Target: a putative S-adenosylmethionine-dependent methyltransferase from Lactobacillales, possibly just one domain of it.

Target sequence: MANLDLQFADKRKYDHVLDIGVGNGATTKYISTHFFCNSIIGIDISEKAIEQAKTKNLENNIRFEKRDIKETQYPSESFELICAFQNHFHWEDLHQSFLEIKRIMSKDGILL

Starting nanobody (VHH), numbered sequentially along the chain: QVQLQESGGGLVQAGGSLRLSCAVSGITVSGVNMYWYRQAPGKQRELVAIIFPTGSTLYADSAKGRFTISRDNTKNTVYLQMDNLKPEDTAVYYCNAIDDADDYWGQGTQVTVSS

In silico complex, binder last:
Amino acid sequence: MANLDLQFADKRKYDHVLDIGVGNGATTKYISTHFFCNSIIGIDISEKAIEQAKTKNLENNIRFEKRDIKETQYPSESFELICAFQNHFHWEDLHQSFLEIKRIMSKDGILL
Amino acid sequence: QVQLQESGGGLVQAGGSLRLSCAVSGITVSGVNMYWYRQAPGKQRELVAIIFPTGSTLYADSAKGRFTISRDNTKNTVYLQMDNLKPEDTAVYYCNAIDDADDYWGQGTQVTVSS
């Protein structure tokens, strides 16, 4: 799944990238090494996840923030690449989360 | 101890300009995402602008073309240049930094735009 998506996006440079549900930071590391990203924000609702993810992602263009994907407060159309590799959504959370993802994704943005 | 101190607010006529400053201590402004938010009376706080460590920027639709976020790394200070101000821009403006799970806010500076 992720490898097929990477082939499609592999040569594009992404200005602002969002990684949703960063967990232990492995997916953020994967994104930073397989995509050309100017800036990456990783978000999670768990402070522990944020702390762990930072230890694996020390590059200055990668930042982590505690945010709820259902209401991020980011401007509309902010992100050219949004990744949600390891998310455990309940049905009601999925609807709100998808609406927010649509709002903050740029017109030519890609959701992986 | 992280501290953010906004300044530069005030009363200005529509069409005018203001430059807000956010003096920061305890963290390095080029090492974190720095934010400007605003909150008008009776409204929810809304994001206005972001500057990333790389120097790239993002703006809310209401700010694009009129506002410019910038920073001076030698003064550890973030700025918001606001041009062509409108009465709708009347709000308390807040500087914000997020470092890991820690969320730091200034006390805010009032901007009032008269018609």
């Amino acid at each position: 799944m992720a490898n097929l998506d990477l082939q499609f996006a592999d040569k594009r440079k992404y200005d602002h990238v969002l990684d949703i549900g960063v967990g232990n930071g492995a997916t953020t590391k994967y994104i930073s090494t397989h995509f050309f990203c100017n800036s990456i924000i990783g978000i999670d609702i768990s402070e522990k996840a944020i702390e762990q993810a930072k230890t694996k992602n020390l590059e200055n263009n990668i930042r982590f923030e505690k945010r709820d994907i259902k209401e991020t407060q980011y401007p509309s159309e902010s992100f050219e690449l949004i990744c949600a590799f390891q998310n455990h959504f309940h049905w009601e959370d999925l609807h709100q989360s998808f609406l927010e993802i649509k709002r903050i994704m740029s017109k030519d943005g890609i959701l992986l | 101890q992280v501290q953010l101190q906004e300044s530069g607010g005030g009363l200005v006529q529509a069409g005018g300009s203001l430059r807000l400053s956010c003096a920061v201590s305890g963290i390095t402004v080029s090492g974190v995402n720095m934010y400007w938010y605003r909150q008008a009376p009776g409204k929810q706080r809304e994001l206005v602008a972001i500057i990333f460590p790389t120097g790239s920027t993002l703006y809310a639709d209401s700010a694009k073309g009129r506002f410019t976020i910038s920073r001076d790394n030698t003064k550890n200070t973030v700025y918001l240049q606001m041009d062509n101000l409108k009465p709708e821009d009347t709000a308390v403006y807040y500087c914000n930094a997020i470092d890991d799970a820690d969320d730091y806010w200034g006390q805010g500076t009032q901007v009032t735009v008269s018609s």

All structures and outcomes here are computed, with no assay behind them.

## G31I in CDR1

Should G31I be considered a gain-of-binding variant of the starting design?

Prediction: No, it loses binding. The binder's Gly31 makes a backbone hydrogen bond to the target's Arg63, but with isoleucine the complex cannot be modelled confidently. A side chain that branches so near the backbone may restrict the loop's shape. The starting design remains the current lead.

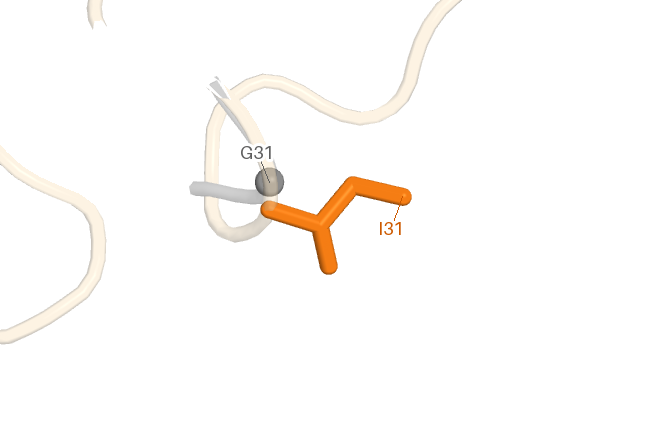
G31I with no target residue near enough to draw; close-ups show the old side chain in gray, the new in orange and target residues in blue. The close-ups each come from a single predicted structure, whose polar contacts are dashed; the text follows the consensus of the predictions, so the two can differ.

## G31R in CDR1

Gain, loss or no change from G31R?

Prediction: No real change, so the mutation is not kept. Arg31 preserves the backbone hydrogen bond to the target's Arg63, and the binder's Tyr35 adds one to the target's Arg67. The site evidently has room for a long, flexible side chain, which suggests that size alone was not isoleucine's problem.

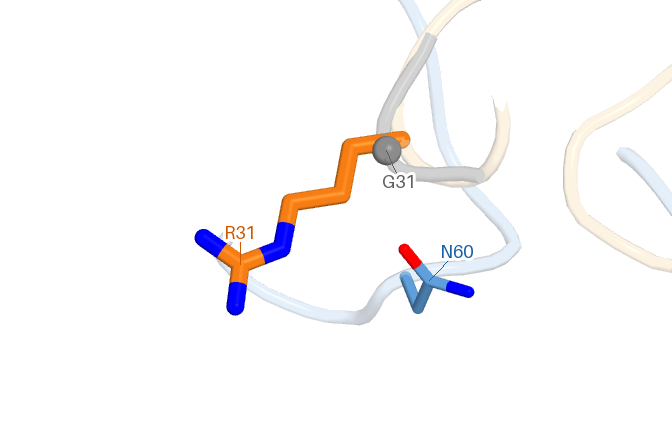
G31R beside the target's Asn60.

## Y35S in CDR1

Before I order Y35S, is it expected to bind better or worse than the current lead?

Prediction: Worse; binding drops sharply. The binder's Tyr35 hydrogen-bonds to the target's Glu65, whereas the serine variant has no reliable docking position. Serine also carries a hydroxyl, but probably cannot reach the carboxylate without tyrosine's ring to extend it.

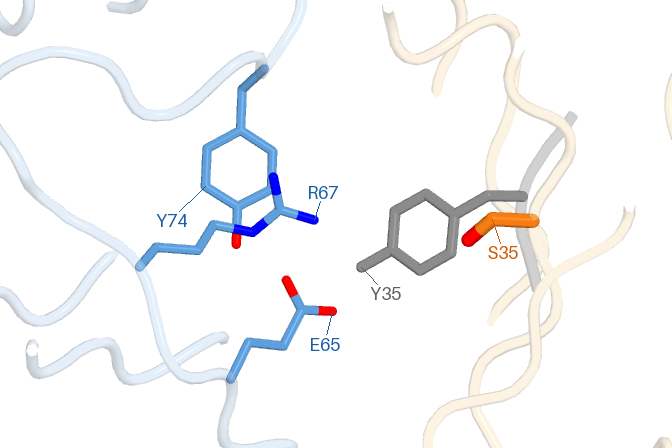
Y35S with the target's Glu65, Arg67 and Tyr74.

## I98V in CDR3

I am working through a panel of designs: does I98V make the binder stick better?

Prediction: Yes, it improves binding. Valine rests against the target's Glu65 just as isoleucine does, and over in CDR2 the binder's Thr54 gains contact with the target's Asn38. Shedding one carbon may let the binder settle more comfortably, though the local contacts show no clear cause. This variant becomes the current lead.

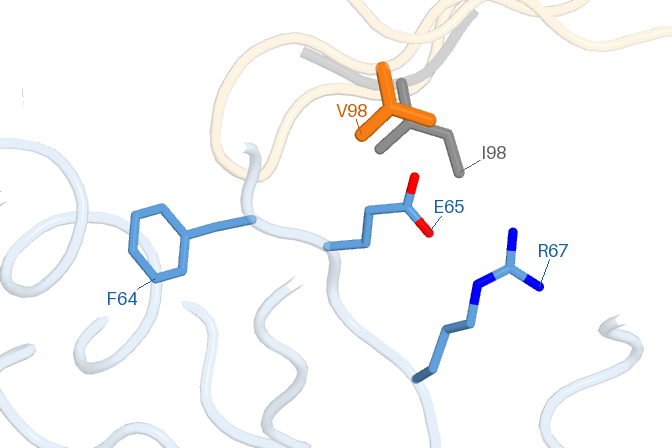
I98V with the target's Phe64, Glu65 and Arg67.

## D99Q in CDR3

Evaluate D99Q: better binder, worse binder, or equivalent?

Prediction: A much worse binder. In the current lead, Asp99 forms a salt bridge with the target's Arg63. Glutamine can make hydrogen bonds but has no charge, and the variant yields no trustworthy arrangement of the two proteins. The ionic pairing looks important for holding CDR3 in place.

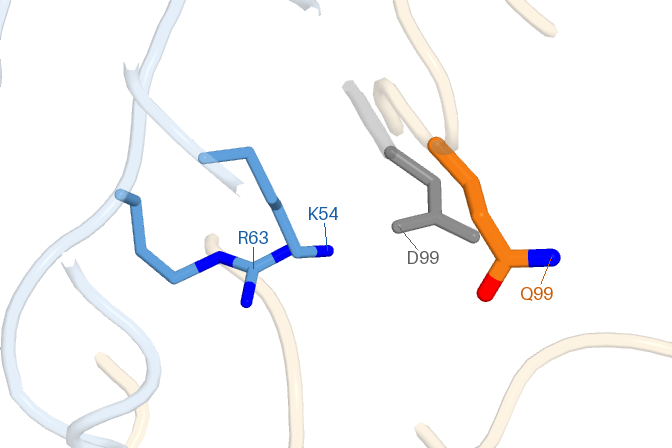
D99Q laid onto the earlier design's pose, with the target's Lys54 and Arg63.

## A101F in CDR3

Does A101F count as a gain-of-binding variant?

Prediction: No, it loses binding. The binder's Ala101 sits against Glu47 in a target helix, while phenylalanine touches the target's Ile50 and Glu51 instead. The ring finds a hydrophobic partner, but that apparently does not make up for giving up alanine's compact fit.

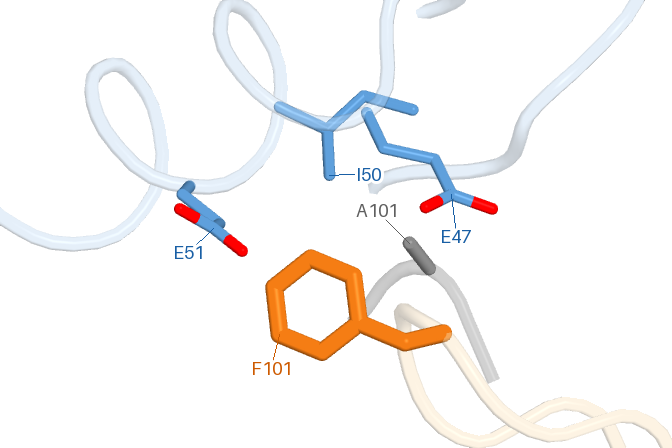
A101F with the target's Glu47, Ile50 and Glu51.

## L58S in CDR2

Is L58S a gain, a loss or no change?

Prediction: A large loss. The binder's Leu58 lies against the target's His16 and Ser78, and with serine the docking becomes uncertain. A small polar group probably leaves bare the surface that leucine covers.

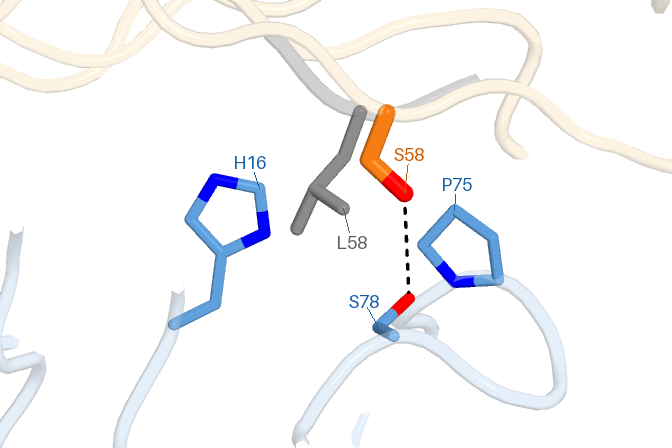
L58S with the target's His16, Pro75 and Ser78.

## S56T in CDR2

I'm deciding whether to order S56T. Should it bind better or worse than the current lead?

Prediction: Worse; binding falls steeply. Here the binder's Ser56 both touches and hydrogen-bonds to the target's His16. Threonine retains the hydroxyl, yet no convincing complex emerges. Its extra methyl may crowd the site or turn the hydroxyl to a less useful angle.

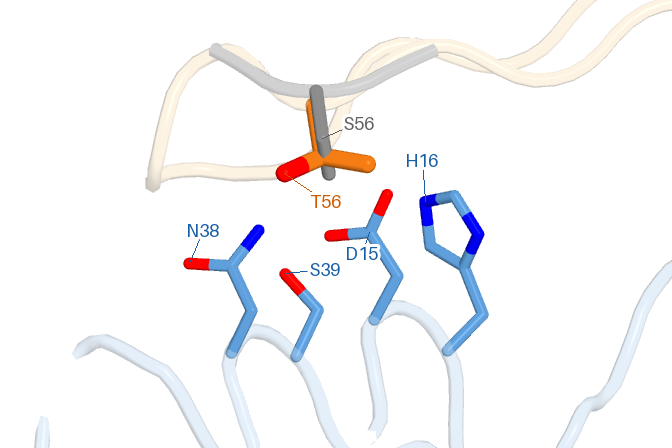
S56T laid onto the earlier design's pose, with the target's Asp15, His16, Asn38 and Ser39.

## L58I in CDR2

I would appreciate your view on L58I: does it help the binder stick to the target?

Prediction: Yes, it improves binding greatly. Isoleucine keeps leucine's contacts with the target's His16 and Ser78 and adds Pro75. In the binder's framework, Leu47 now meets the target's Tyr74, and Ala60 meets Pro75. Moving the branch one carbon nearer the backbone seems to let this whole face close against the target loop. The current lead now carries I98V and L58I.

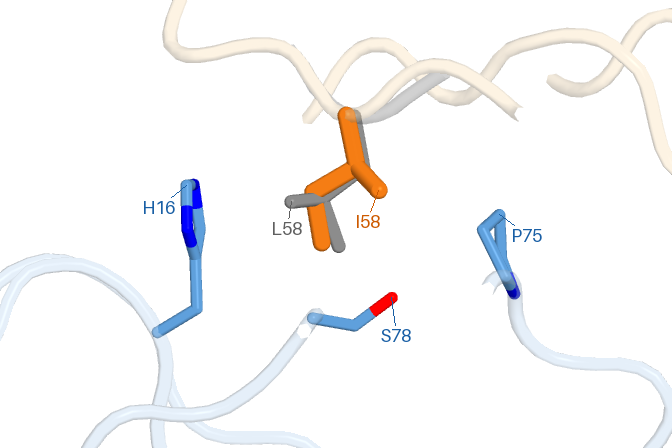
L58I with the target's His16, Pro75 and Ser78.

## I58M in CDR2

Evaluate I58M: is the binder better, worse or equivalent?

Prediction: Far worse. The binder's Ile58 fits against the target's His16, Pro75 and Ser78, but methionine leaves the binding mode unresolved. It is hydrophobic too, though longer, unbranched and more flexible. Taken with serine and leucine, this suggests that the site needs a particular shape as well as a nonpolar surface.

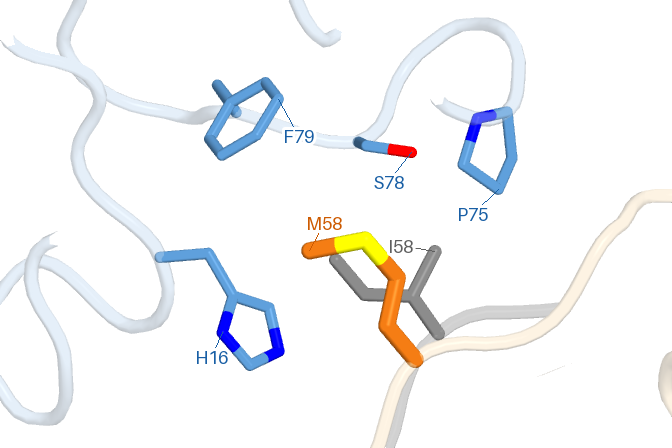
I58M with the target's His16, Pro75, Ser78 and Phe79.

## I50L in CDR2

Should I50L be considered a gain-of-binding variant?

Prediction: No, binding is about neutral, and the current lead stands. The binder's Ile50 only grazes the target's Tyr74 and Pro75, and leucine brushes the target's Ile41 instead. Exchanging these isomers matters much less here than at position 58, plausibly because neither fits tightly.

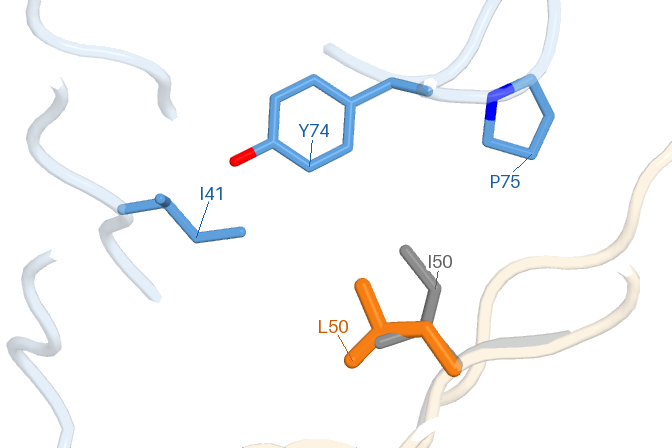
I50L with the target's Ile41, Tyr74 and Pro75.

## S56T alongside Ile58

Gain, loss or no change from S56T, now that the current lead includes L58I?

Prediction: Loss. In this background the binder's Ser56 hydrogen-bonds to both His16 and Ser39 of the target. Threonine keeps its packing and hydrogen bond with His16 but drops the bond to Ser39. The setback is milder than before, and again fits a methyl group that interferes with placing the hydroxyl.

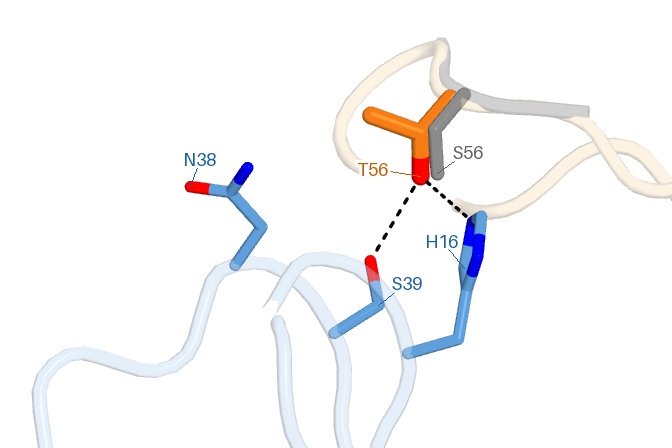
S56T with the target's His16, Asn38 and Ser39.

## D99H in CDR3

If I order D99H, can I expect it to bind better or worse than the current lead?

Prediction: Worse, by a wide margin. Replacing Asp99 removes its salt bridge to the target's Arg63, and the binder can no longer be placed with confidence. Histidine, like glutamine, is larger than aspartate and lacks its negative charge. Both results point to a need for a compact acid here.

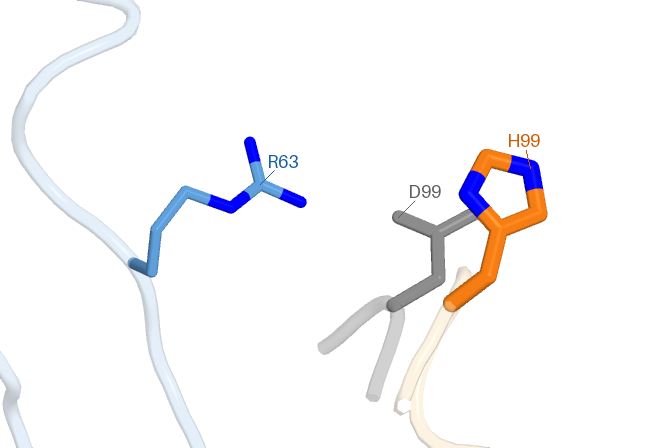
D99H laid onto the earlier design's pose, with the target's Arg63.

## Y59N in CDR2

Turning to Y59N in my panel, does it make the binder stick better?

Prediction: No, it makes binding worse. Tyrosine and asparagine each make only glancing contact with the target's Pro75, and the binder's Ile50 even gains packing against the target's Tyr74. These contacts do not explain the decline. The tyrosine ring may help support the nanobody's own structure.

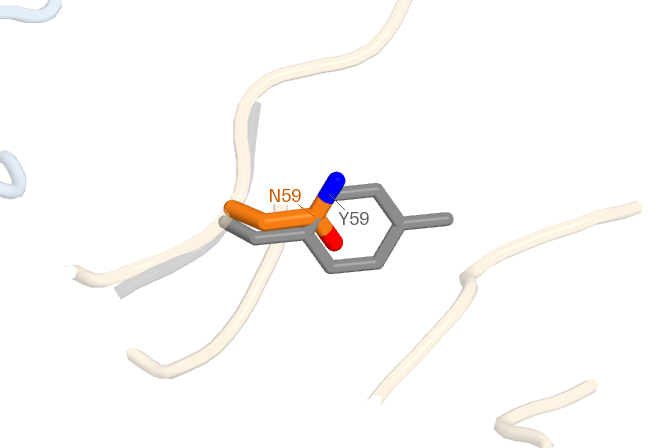
Y59N, with no target residue close enough to draw.

## F52R in CDR2

Evaluate F52R: better binder, worse binder, or equivalent?

Prediction: A considerably worse binder. The binder's Phe52 covers His16, Ser39 and Ile41 on the target's strands, while the arginine variant has no dependable fit. A flat, nonpolar ring suits this patch, and arginine would probably have to bury its charge there without an adequate partner.

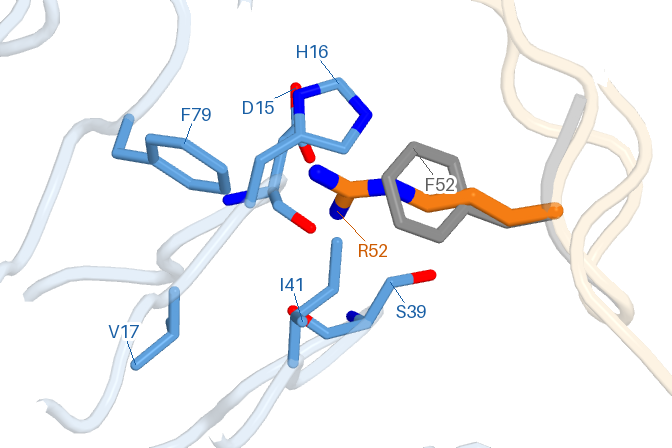
F52R laid onto the earlier design's pose, with the target's Asp15, His16, Val17, Ser39, Ile41 and Phe79.

## A101G in CDR3

Does A101G qualify as a gain-of-binding variant?

Prediction: No, it loses a great deal of binding. Alanine touches the target's Glu47, but glycine keeps no consistent contact, and the binder's Ser56 also loses its hydrogen bond to the target's Ser39. Removing the methyl may both empty a small contact and loosen CDR3. With phenylalanine also faring poorly, alanine looks close to the size this spot accepts.

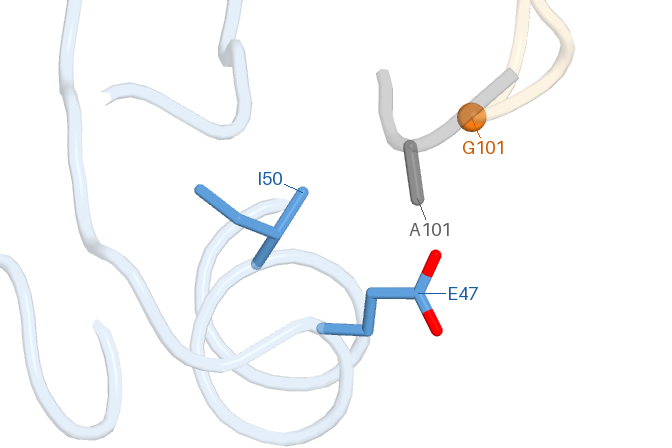
A101G with the target's Glu47 and Ile50.

## T54S in CDR2

What comes of T54S: gain, loss or no change?

Prediction: A heavy loss. Serine preserves Thr54's hydrogen bond to the target's Ser39 but gives up its packing against the target's Asn38 and Asn61. The binder's Ser56 also stops packing against the target's His16, although its Ile50 gains contact with the target's Tyr74. The methyl that seems a hindrance at position 56 appears to brace the loop at position 54.

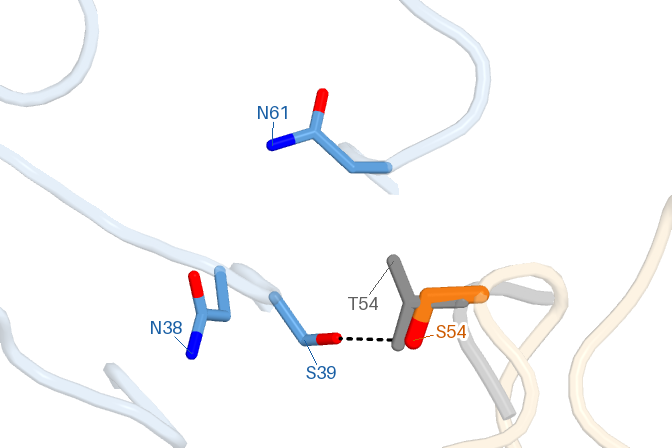
T54S with the target's Asn38, Ser39 and Asn61.

## D100I in CDR3

I'm weighing an order for D100I. Is it expected to bind better or worse than the current lead?

Prediction: Worse; binding drops substantially. The binder's Asp100 leans on the target's Lys54, forms a salt bridge with Arg63 and makes a backbone-to-backbone hydrogen bond with Phe64. Isoleucine merely skims Lys54 and Arg63. Elsewhere, the binder's Asn33 loses its hydrogen bond to the target's Glu65, while the binder's Leu47 and Pro53 lose contact with the target's Tyr74 and Arg63, respectively. Placing a hydrophobic residue against this basic patch seems to unsettle the wider interface.

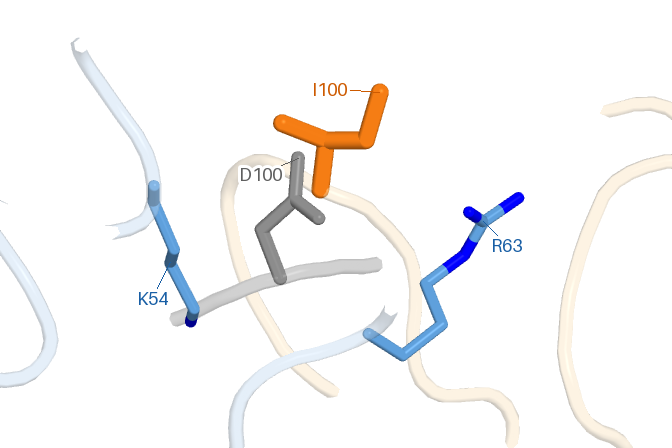
D100I with the old binder laid onto the new pose, beside the target's Lys54 and Arg63.

## Which design comes out on top?

The best design combines I98V and L58I. It is predicted to bind far better than the starting nanobody, with a confidently modelled interface.

Final sequence: QVQLQESGGGLVQAGGSLRLSCAVSGITVSGVNMYWYRQAPGKQRELVAIIFPTGSTIYADSAKGRFTISRDNTKNTVYLQMDNLKPEDTAVYYCNAVDDADDYWGQGTQVTVSS

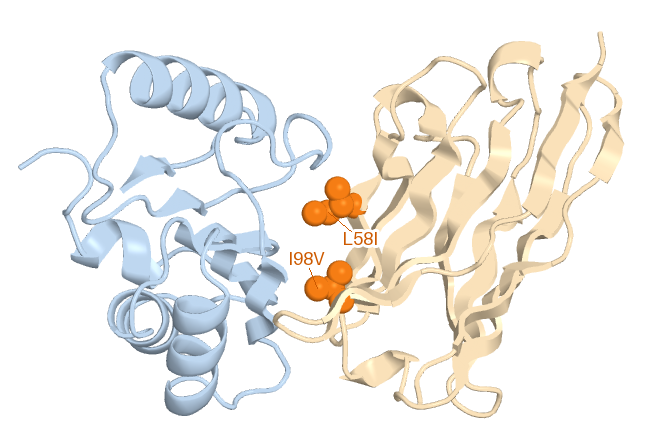
The whole final complex, with the target in pale blue, the binder in pale orange and the side chains that differ from the start as orange spheres.

## What does this target want from a binder?

The predictions favor a closely fitted CDR2. The binder's Phe52 supplies an aromatic face for the target's His16, Ser39 and Ile41, while Ile58 supplies a branched hydrophobic side chain for His16, Pro75 and Ser78. The binder's Leu47 and Ala60 extend the packing along the target's Tyr74 and Pro75 loop. Two binder hydroxyls meet the target's Ser39, with threonine preferred at position 54 and serine at 56.

On the polar side, the predictions favor Asp99 and Asp100 facing the target's Arg63, and Tyr35 reaching its Glu65. Valine is preferred to isoleucine at binder position 98, and alanine to either glycine or phenylalanine at 101. The binder's Asn33 and Tyr37 also make modelled hydrogen bonds, to the target's Glu65 and Arg67 respectively, though neither was varied.

The changes to avoid, by these predictions, are removing either CDR3 acid, putting arginine at binder position 52, using serine or methionine at 58, swapping serine and threonine at 54 or 56, and trading Tyr35 or Tyr59 for a small polar residue. There is some freedom at position 50, which accepts leucine, and at 31, which accepts arginine but not isoleucine.